Client: The target is TusB, a sulfurtransferase from Gammaproteobacteria. Its sequence is: MILHTVNKPPSHAALSDCLAVMASDDLMLLIEDGVYCLHEVSGDSRVHVLTPDLEARGLWDRLPAELTAVDYAGFVGLCTRVNKIKTWA

The starting binder is a nanobody with this sequence: QVQLVESGGGLVRTGGSLRLSCAASGSVLSSNRVKWYRQAPGLQREWIATIAKDGKTEYASSVEGRFTGSRENEETVYLYLNNLEPEDTAVYYCEVLVRSTATDYWGQGTQVTVSS

Structure prediction before any mutation:
């Protein structure tokens, strides 16, 4: 199980590259500018969004109903559930 | 210190119904969207419903038409579970995303068990 972090907006290849290699039991966390990808991945239950980055970019009210958000404590929790963390920048 | 308390779980037969409650003091629930999740043994936690501040609701396809979320008052939100099936057996959680601190809070959960 790998936690994939994406910190680039949808105009960057990071999201599409990540999705191409993610296993079905992997997790994704959108951080920093990666939170702008929220519409592209809203239906994917593997995907999470970091709440401070969501609020900082004015996207709080744009969070899709099904997309799970986590705070920093939740981010640490995700890190403890996985064998590896891979960054897509 | 936000504390969410779920209640209303229990044992019910296939085809039965339950009403789950999510409670918190103050305006935490009324000021923020509230989400319901469930986790069956050995599975990942599954989003099932979102209740917006204005009371509008959205549901996962697995429960749409059978489950109904509603706001009761400033401190209580309900999830009505109808036409329950054994696959609905899980611990049910409410979650609130608090905008002012960019923090999410979870309850300890309430067990729902559906027997044949």
């Amino acid at each position: 199980m790998i936690l994939h972090t994406v910190n680039k907006p949808p105009s960057h290849a990071a999201l599409s590259d990540c999705l191409a290699v993610m296993a079905s039991d992997d997790l994704m966390l959108l951080i920093e500018d990666g939170v702008y990808c929220l519409h592209e991945v809203s239906g994917d239950s593997r995907v999470h969004v970091l709440t401070p980055d969501l609020e900082a970019r004015g996207l709080w009210d744009r969070l899709p109903a099904e997309l799970t958000a986590v705070d920093y404590a939740g981010f640490v929790g995700l890190c403890t559930r996985v064998n590896k963390i891979k960054t897509w920048a | 210190q936000v504390q969410l308390v779920e209640s209303g779980g229990g044992l019910v037969r296939t085809g039965g119904s339950l009403r789950l409650s999510c409670a918190a003091s103050g305006s935490v629930l009324s000021s923020n969207r509230v989400k319901w999740y469930r986790q069956a043994p050995g599975l990942q936690r599954e989003w099932i419903a979102t209740i917006a501040k204005d009371g509008k609701t959205e549901y996962a396809s697995s429960v749409e038409g059978r489950f109904t979320g509603s706001r009761e008052n400033e401190e209580t939100v309900y999830l009505y579970l109808n036409n329950l099936e054994p696959e609905d057996t899980a611990v049910y959680y409410c979650e609130v995303l608090v905008r002012s601190t960019a923090t999410d809070y979870w309850g300890q959960g309430t067990q729902v068990t559906v027997s044949s």

Where does it sit on TusB?

Consultant: On a site combining helical residues T51, P52, E55, W60 and D61 with loop residues from L63 to D71. Numbering is sequential along each chain, rather than by an antibody scheme. All structures and outcomes here are computed, and none has been checked by experiment.

The binder's R33 and K35 in CDR1 hydrogen-bond to the target's backbone. Its framework residues Y37 and W47, with T50 and E58 in CDR2, meet the target loop. In CDR3, binder L97, R99 and A102 reach the helical part, and D104 meets target D71.

Client: How would E95D+R99S change the interaction with the target?

Consultant: It is predicted to weaken it greatly. Binder R99 rests against target E55 and W60 and forms salt bridges with E55 and D61, while E95, also in CDR3, only grazes target A69. The candidate has no reliable bound structure. Serine lacks arginine's reach and charge, but neither substitution can be blamed alone. The starting design stays.

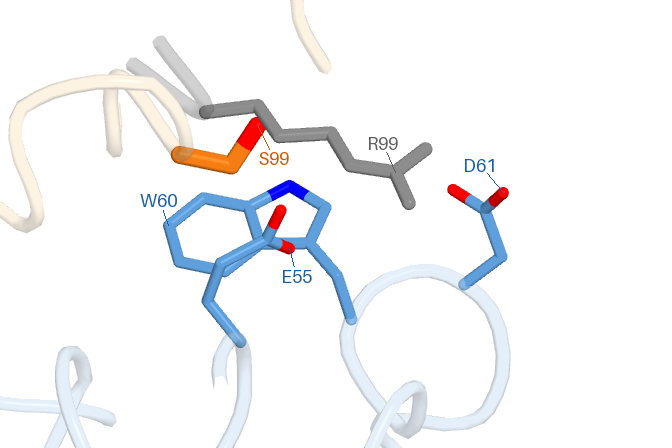
R99S overlaid on the earlier pose near target E55, W60 and D61, with the old side chain gray, the new one orange and target residues blue. Only one of the repeated predictions is pictured each time, with dashes for its possible hydrogen bonds; some don't hold up in repeat predictions, and the text doesn't count them.

Client: How is the thermodynamic favorability of binding affected by E95F+D104S?

Consultant: It goes down sharply in the prediction. Binder D104 hydrogen-bonds with target D71 despite their like charges, and E95 lies at the fringe by target A69. The candidate cannot be placed with confidence, so contacts cannot show whether the bulky ring or the smaller serine is responsible.

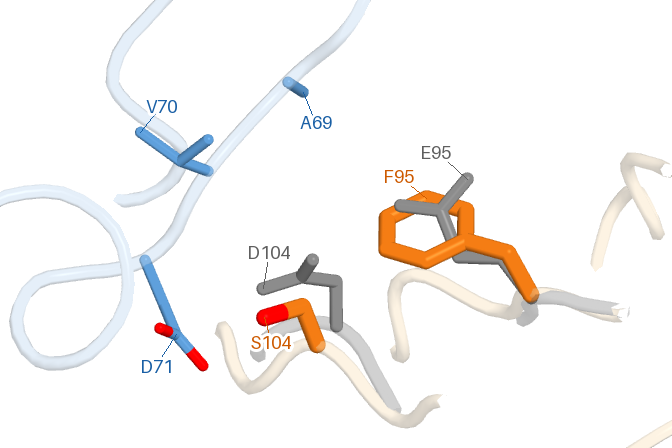
E95F+D104S overlaid on the earlier pose, with target A69, V70 and D71.

Client: Is A102T enhancing, neutral or detrimental for interface affinity?

Consultant: Strongly enhancing, as modelled. Binder A102 touches target T51 and hydrogen-bonds to it through its own backbone. Threonine keeps both contacts and also reaches target P52, E55 and W60, while binder R33 gains packing against target L63. The small branched side chain probably fills space that alanine leaves empty. This becomes the best design so far.

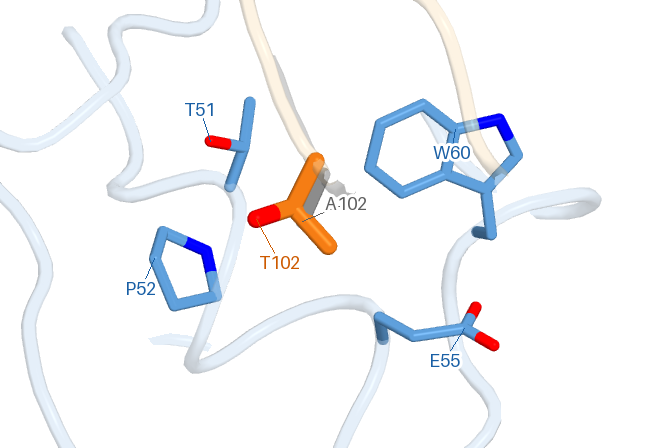
A102T with target T51, P52, E55 and W60.

Client: Does R33Q+L97F make this binder stickier?

Consultant: No, it is expected to be far less sticky. Binder R33 hydrogen-bonds to the backbone of target W60 and L63, and binder L97 lies against target W60 and A69. No dependable complex emerges afterward. Phenylalanine may crowd the leucine's space, though its effect is not separated from glutamine's.

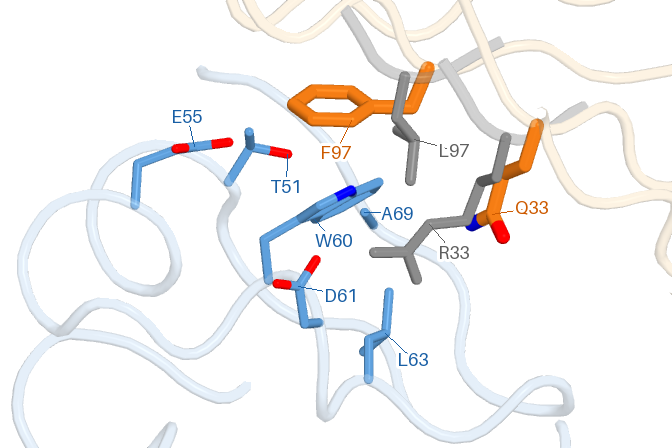
R33Q+L97F with target residues including W60, L63 and A69.

Client: I'm deciding whether to order V98I+T102Y. Does it bind better or worse than the best design so far?

Consultant: Much worse; predicted binding drops. Binder V98 in CDR3 only brushes target W60, whereas T102 nestles among target T51, P52, E55 and W60. Tyrosine may be too large there, but with paired substitutions and an uncertain placement, that remains an inference.

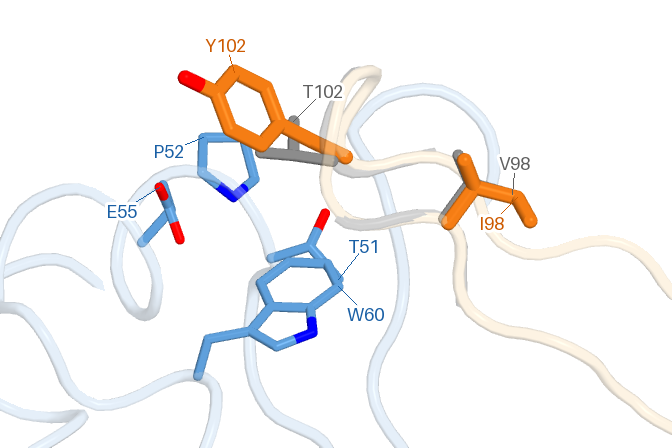
V98I+T102Y with target T51, P52, E55 and W60.

Client: How would T50L+L97Y change the interaction?

Consultant: It would weaken it greatly, according to the prediction, leaving no trustworthy bound arrangement. Binder T50 touches target A65 and hydrogen-bonds to its backbone, a bond leucine's side chain cannot make. Tyrosine at binder position 97 again puts a ring where leucine meets target W60 and A69. Either could contribute.

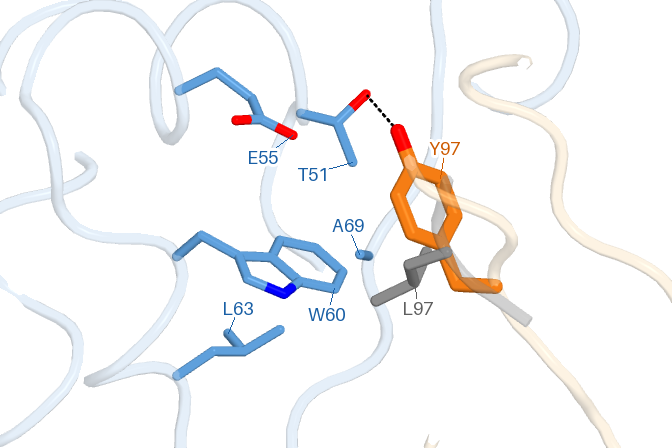
L97Y with target residues including W60 and A69.

Client: What does E58K+T103I do to the favorability of binding?

Consultant: It is computed to be essentially unaffected. Binder E58 sits near the like-charged target E66; lysine forms a salt bridge there and still touches target A65. Binder position 103 in CDR3 only skims target D71 before and after. A surface salt bridge may barely repay the cost of shedding water. Neither substitution is carried forward.

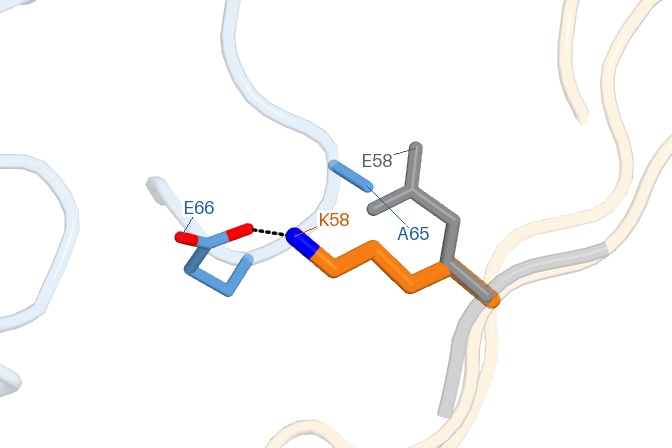
E58K with target A65 and E66.

Client: How would you classify the effect of T103R+D104E on affinity?

Consultant: Enhancing, in the prediction. At binder position 104, glutamate keeps the packing and main-chain hydrogen bond with target D71, and adds contact with target V70 and a bond to D71's backbone, though its charge lies close to D71's. Binder R103 hardly meets the target. The contacts suggest that glutamate's longer reach helps, but its share is not isolated. Both substitutions join A102T in the best design so far.

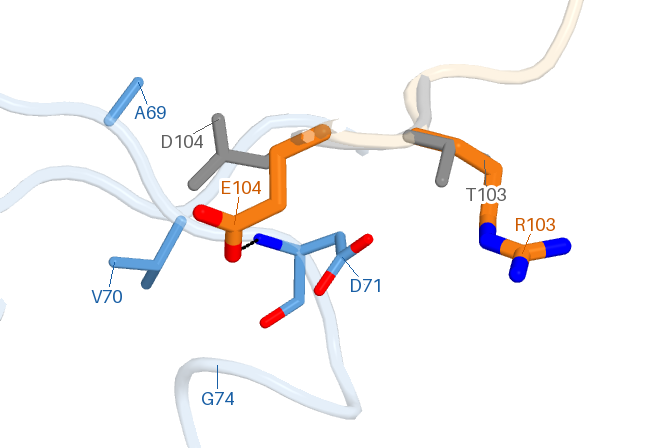
T103R+D104E with target A69, V70, D71 and G74.

Client: Does T102L make the binder stickier to the target?

Consultant: No, less sticky, as modelled. Leucine retains the backbone hydrogen bond to target T51 and the packing against P52, E55 and W60, but no longer packs against T51. Nearby, binder R103 settles against target D71, while binder E104 loses its bond to D71's backbone. The losses plausibly outweigh the gain, and threonine stays.

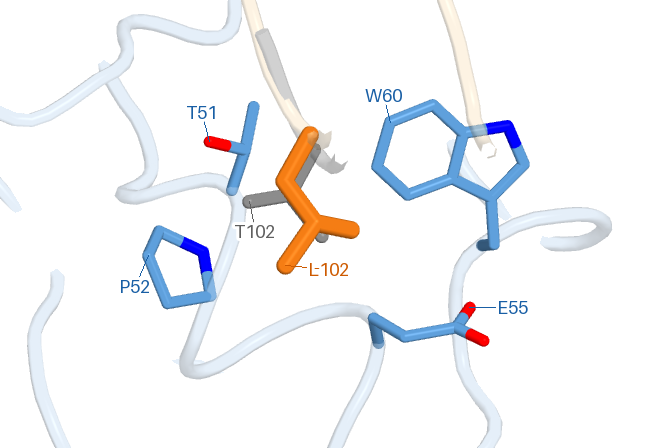
T102L with target T51, P52, E55 and W60.

Client: If I order T50S+R99W, should I expect better or worse binding?

Consultant: Far worse, by the prediction. Serine keeps a hydroxyl but lacks the methyl group of binder T50, which lies against target A65. Tryptophan cannot reproduce the salt bridges from binder R99 to target E55 and D61, and is much bulkier. Without a credible bound structure, the cause is unresolved.

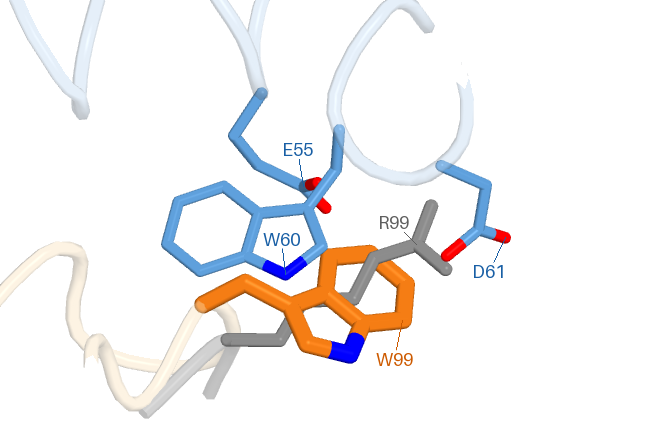
R99W overlaid on the earlier pose, with target E55, W60 and D61.

Client: How would T102L+E104V change the interaction with the target?

Consultant: It is predicted to strengthen it. Binder V104 keeps the packing against target V70 and D71 and its own backbone's hydrogen bond to D71. It gives up glutamate's bond to the target backbone, but also removes a negative charge beside D71. Binder L102 makes the same contacts as when introduced alone.

Since T102L alone does worse, the gain traces to E104V, at least alongside leucine. Relief of charge repulsion with packing preserved is a likely reason. Both substitutions enter the best design so far.

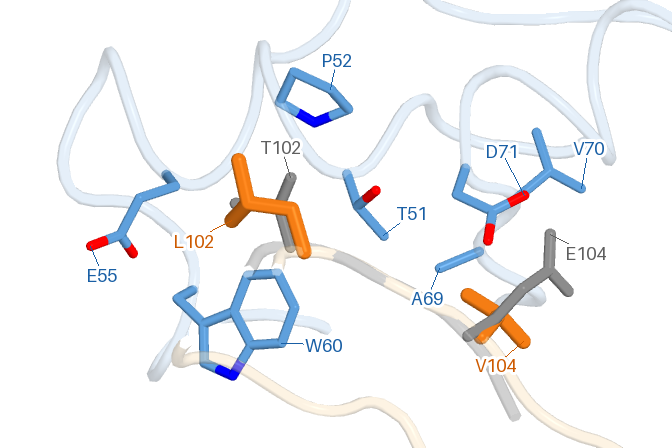
T102L+E104V with target residues including P52, E55, W60, V70 and D71.

Client: How does T50H affect the thermodynamic favorability of binding?

Consultant: It stays about level in the prediction. Histidine still lies against target A65 but loses threonine's hydrogen bond to its backbone, and binder E58 is no longer close to the charge of target E66. That bond seems dispensable, or its loss is offset. T50 is retained.

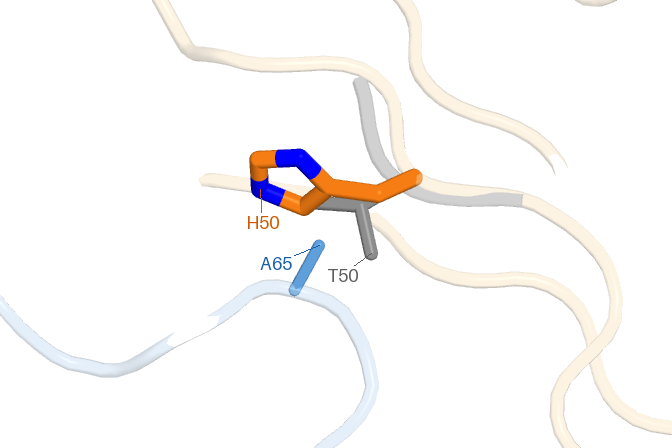
T50H with target A65.

Client: Is R33H+R99Y enhancing, neutral or detrimental?

Consultant: Severely detrimental to predicted affinity. Binder R33 bonds to the backbone of target W60 and L63, and binder R99 pairs with target E55 and D61. With rings replacing both flexible, charged side chains, no convincing complex forms. Poor fit or the combined loss of polar contacts could be responsible.

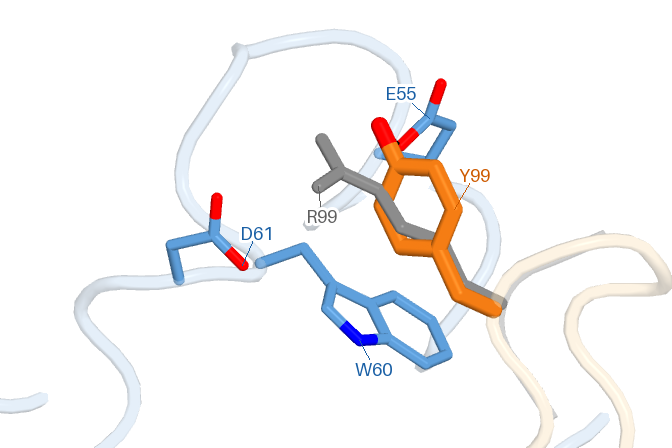
R99Y with target E55, W60 and D61.

Client: Does K35D make it stickier?

Consultant: No, it is computed to be far less sticky. Binder K35 hydrogen-bonds to the backbone of target A65 and L67, and this substitution alone leaves the binding geometry uncertain. Lysine's long, positive side chain suits backbone carbonyl oxygens. Aspartate is short, cannot donate those bonds and probably repels the oxygens.

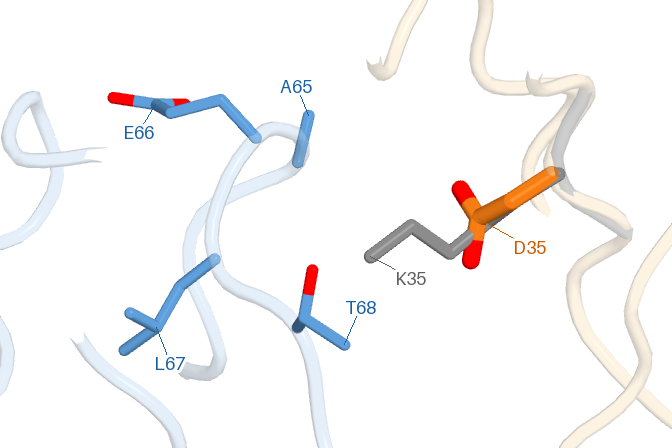
K35D overlaid on the earlier pose, with target A65, E66, L67 and T68.

Client: I'm considering ordering R33L. Does it bind better or worse than the best design so far?

Consultant: Neither; predicted binding is about the same. Binder R33 bonds to the backbone of target W60 and L63 and leans on L63, whereas leucine makes no persistent contact. The contacts do not explain why that loss costs so little, but it cautions against blaming position 33 for the earlier pairs. R33 stays.

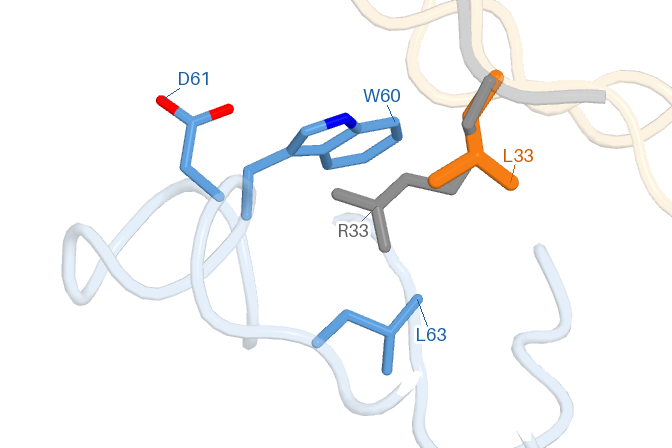
R33L with target W60, D61 and L63.

Client: How would R33W+L102K alter the interaction?

Consultant: It is expected to weaken it greatly. Lysine puts a charge where binder L102 covers target P52, E55 and W60, and tryptophan adds bulk where binder R33 meets the target backbone. Burying that charge may be costly even near E55, but there is no reliable complex to show which substitution matters.

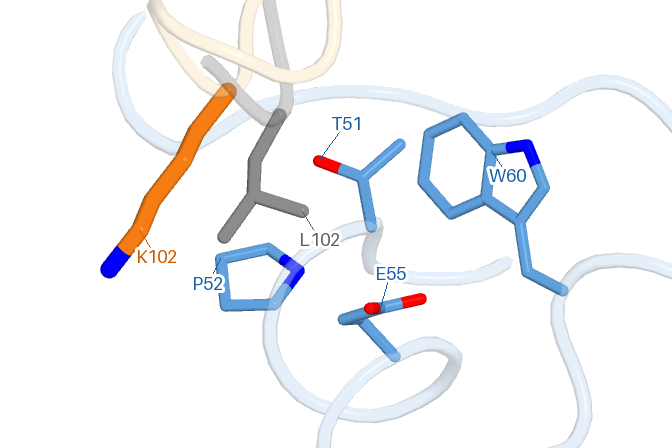
L102K overlaid on the earlier pose, with target T51, P52, E55 and W60.

Client: What happens to the favorability of binding with E58I+E95H?

Consultant: It goes down in the prediction. Binder I58 keeps the contact with target A65 and removes the like charge near E66. Binder E95 lightly brushes target T68 and A69, and histidine brushes only A69. These small differences do not account for the decline, and the pair is set aside.

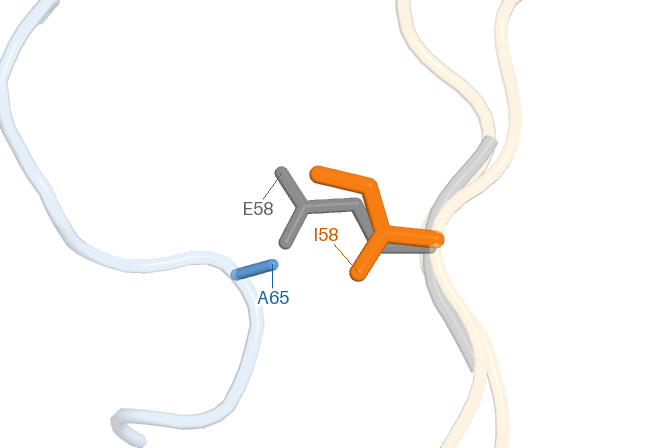
E58I with target A65.

Client: Would you class R99H as enhancing, neutral or detrimental?

Consultant: Neutral for modelled affinity. Histidine loses arginine's salt bridges with target E55 and D61, but hydrogen-bonds to E55 and still rests against W60. A polar contact plus that packing may be enough. The best design so far keeps R99.

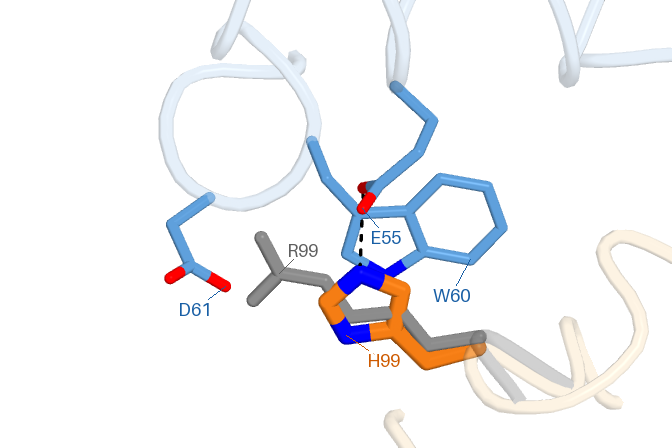
R99H with target E55, W60 and D61.

Client: Does R33K+K35D make this binder stickier?

Consultant: No, much less sticky, as predicted. Binder position 33 stays positive, but aspartate removes the amine through which binder K35 holds the backbone of target A65 and L67. The candidate has no well-defined placement. K35D does the same by itself, so it is probably sufficient to explain this.

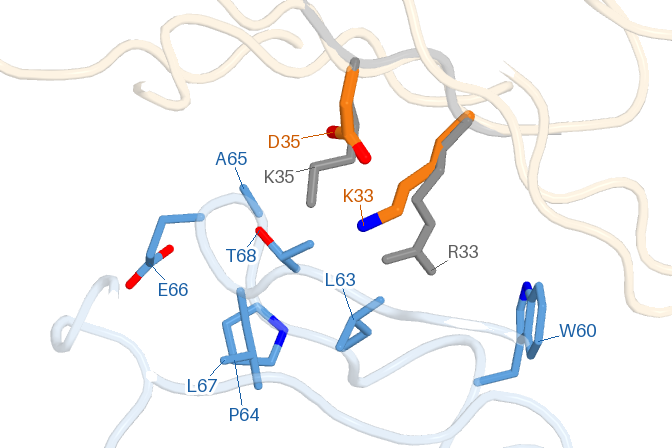
R33K+K35D overlaid on the earlier pose, with target residues including W60, L63, A65 and L67.

Client: Which design is best overall?

Consultant: The one carrying A102L+T103R+D104V relative to the start, all in CDR3. Its predicted binding is far better than the starting design's, and its interface is modelled with confidence. Its sequence is: QVQLVESGGGLVRTGGSLRLSCAASGSVLSSNRVKWYRQAPGLQREWIATIAKDGKTEYASSVEGRFTGSRENEETVYLYLNNLEPEDTAVYYCEVLVRSTLRVYWGQGTQVTVSS

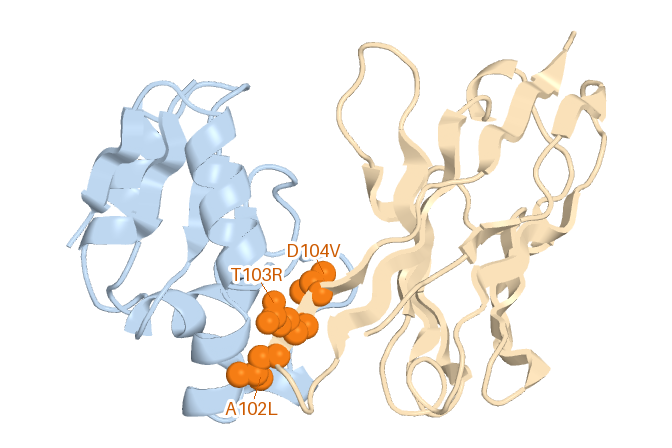
The whole final complex, with the target pale blue, the binder pale orange and the side chains of A102L+T103R+D104V as orange spheres.

Client: What does this target want from a binder?

Consultant: The predictions favor a CDR3 that hydrogen-bonds through its backbone to target T51 and D71 and packs moderately sized side chains beside them. At binder position 102, threonine does far better than alanine and beats leucine in a direct comparison. At 104, uncharged valine beats glutamate alongside L102; T102 with V104 remains unexplored. Binder R103 is carried along with no separate evidence of benefit.

They also favor keeping binder K35 as a long hydrogen-bond donor to the target loop, L97 as an aliphatic contact with target W60 and A69, and arginine or histidine at binder position 99 to engage target E55 and W60. Binder Y37 and W47 hydrogen-bond to the loop too, but are never varied. Binder positions 33, 50 and 58 each tolerate a replacement, so a visible polar contact is not necessarily an important one.

The clearest thing to avoid is aspartate at binder position 35. Large aromatic rings at 97, 99 or 102, serine at 99 or 104, lysine at 102 and replacements of E95 also accompany poorer predicted binding, though only in pairs, which makes those warnings less certain.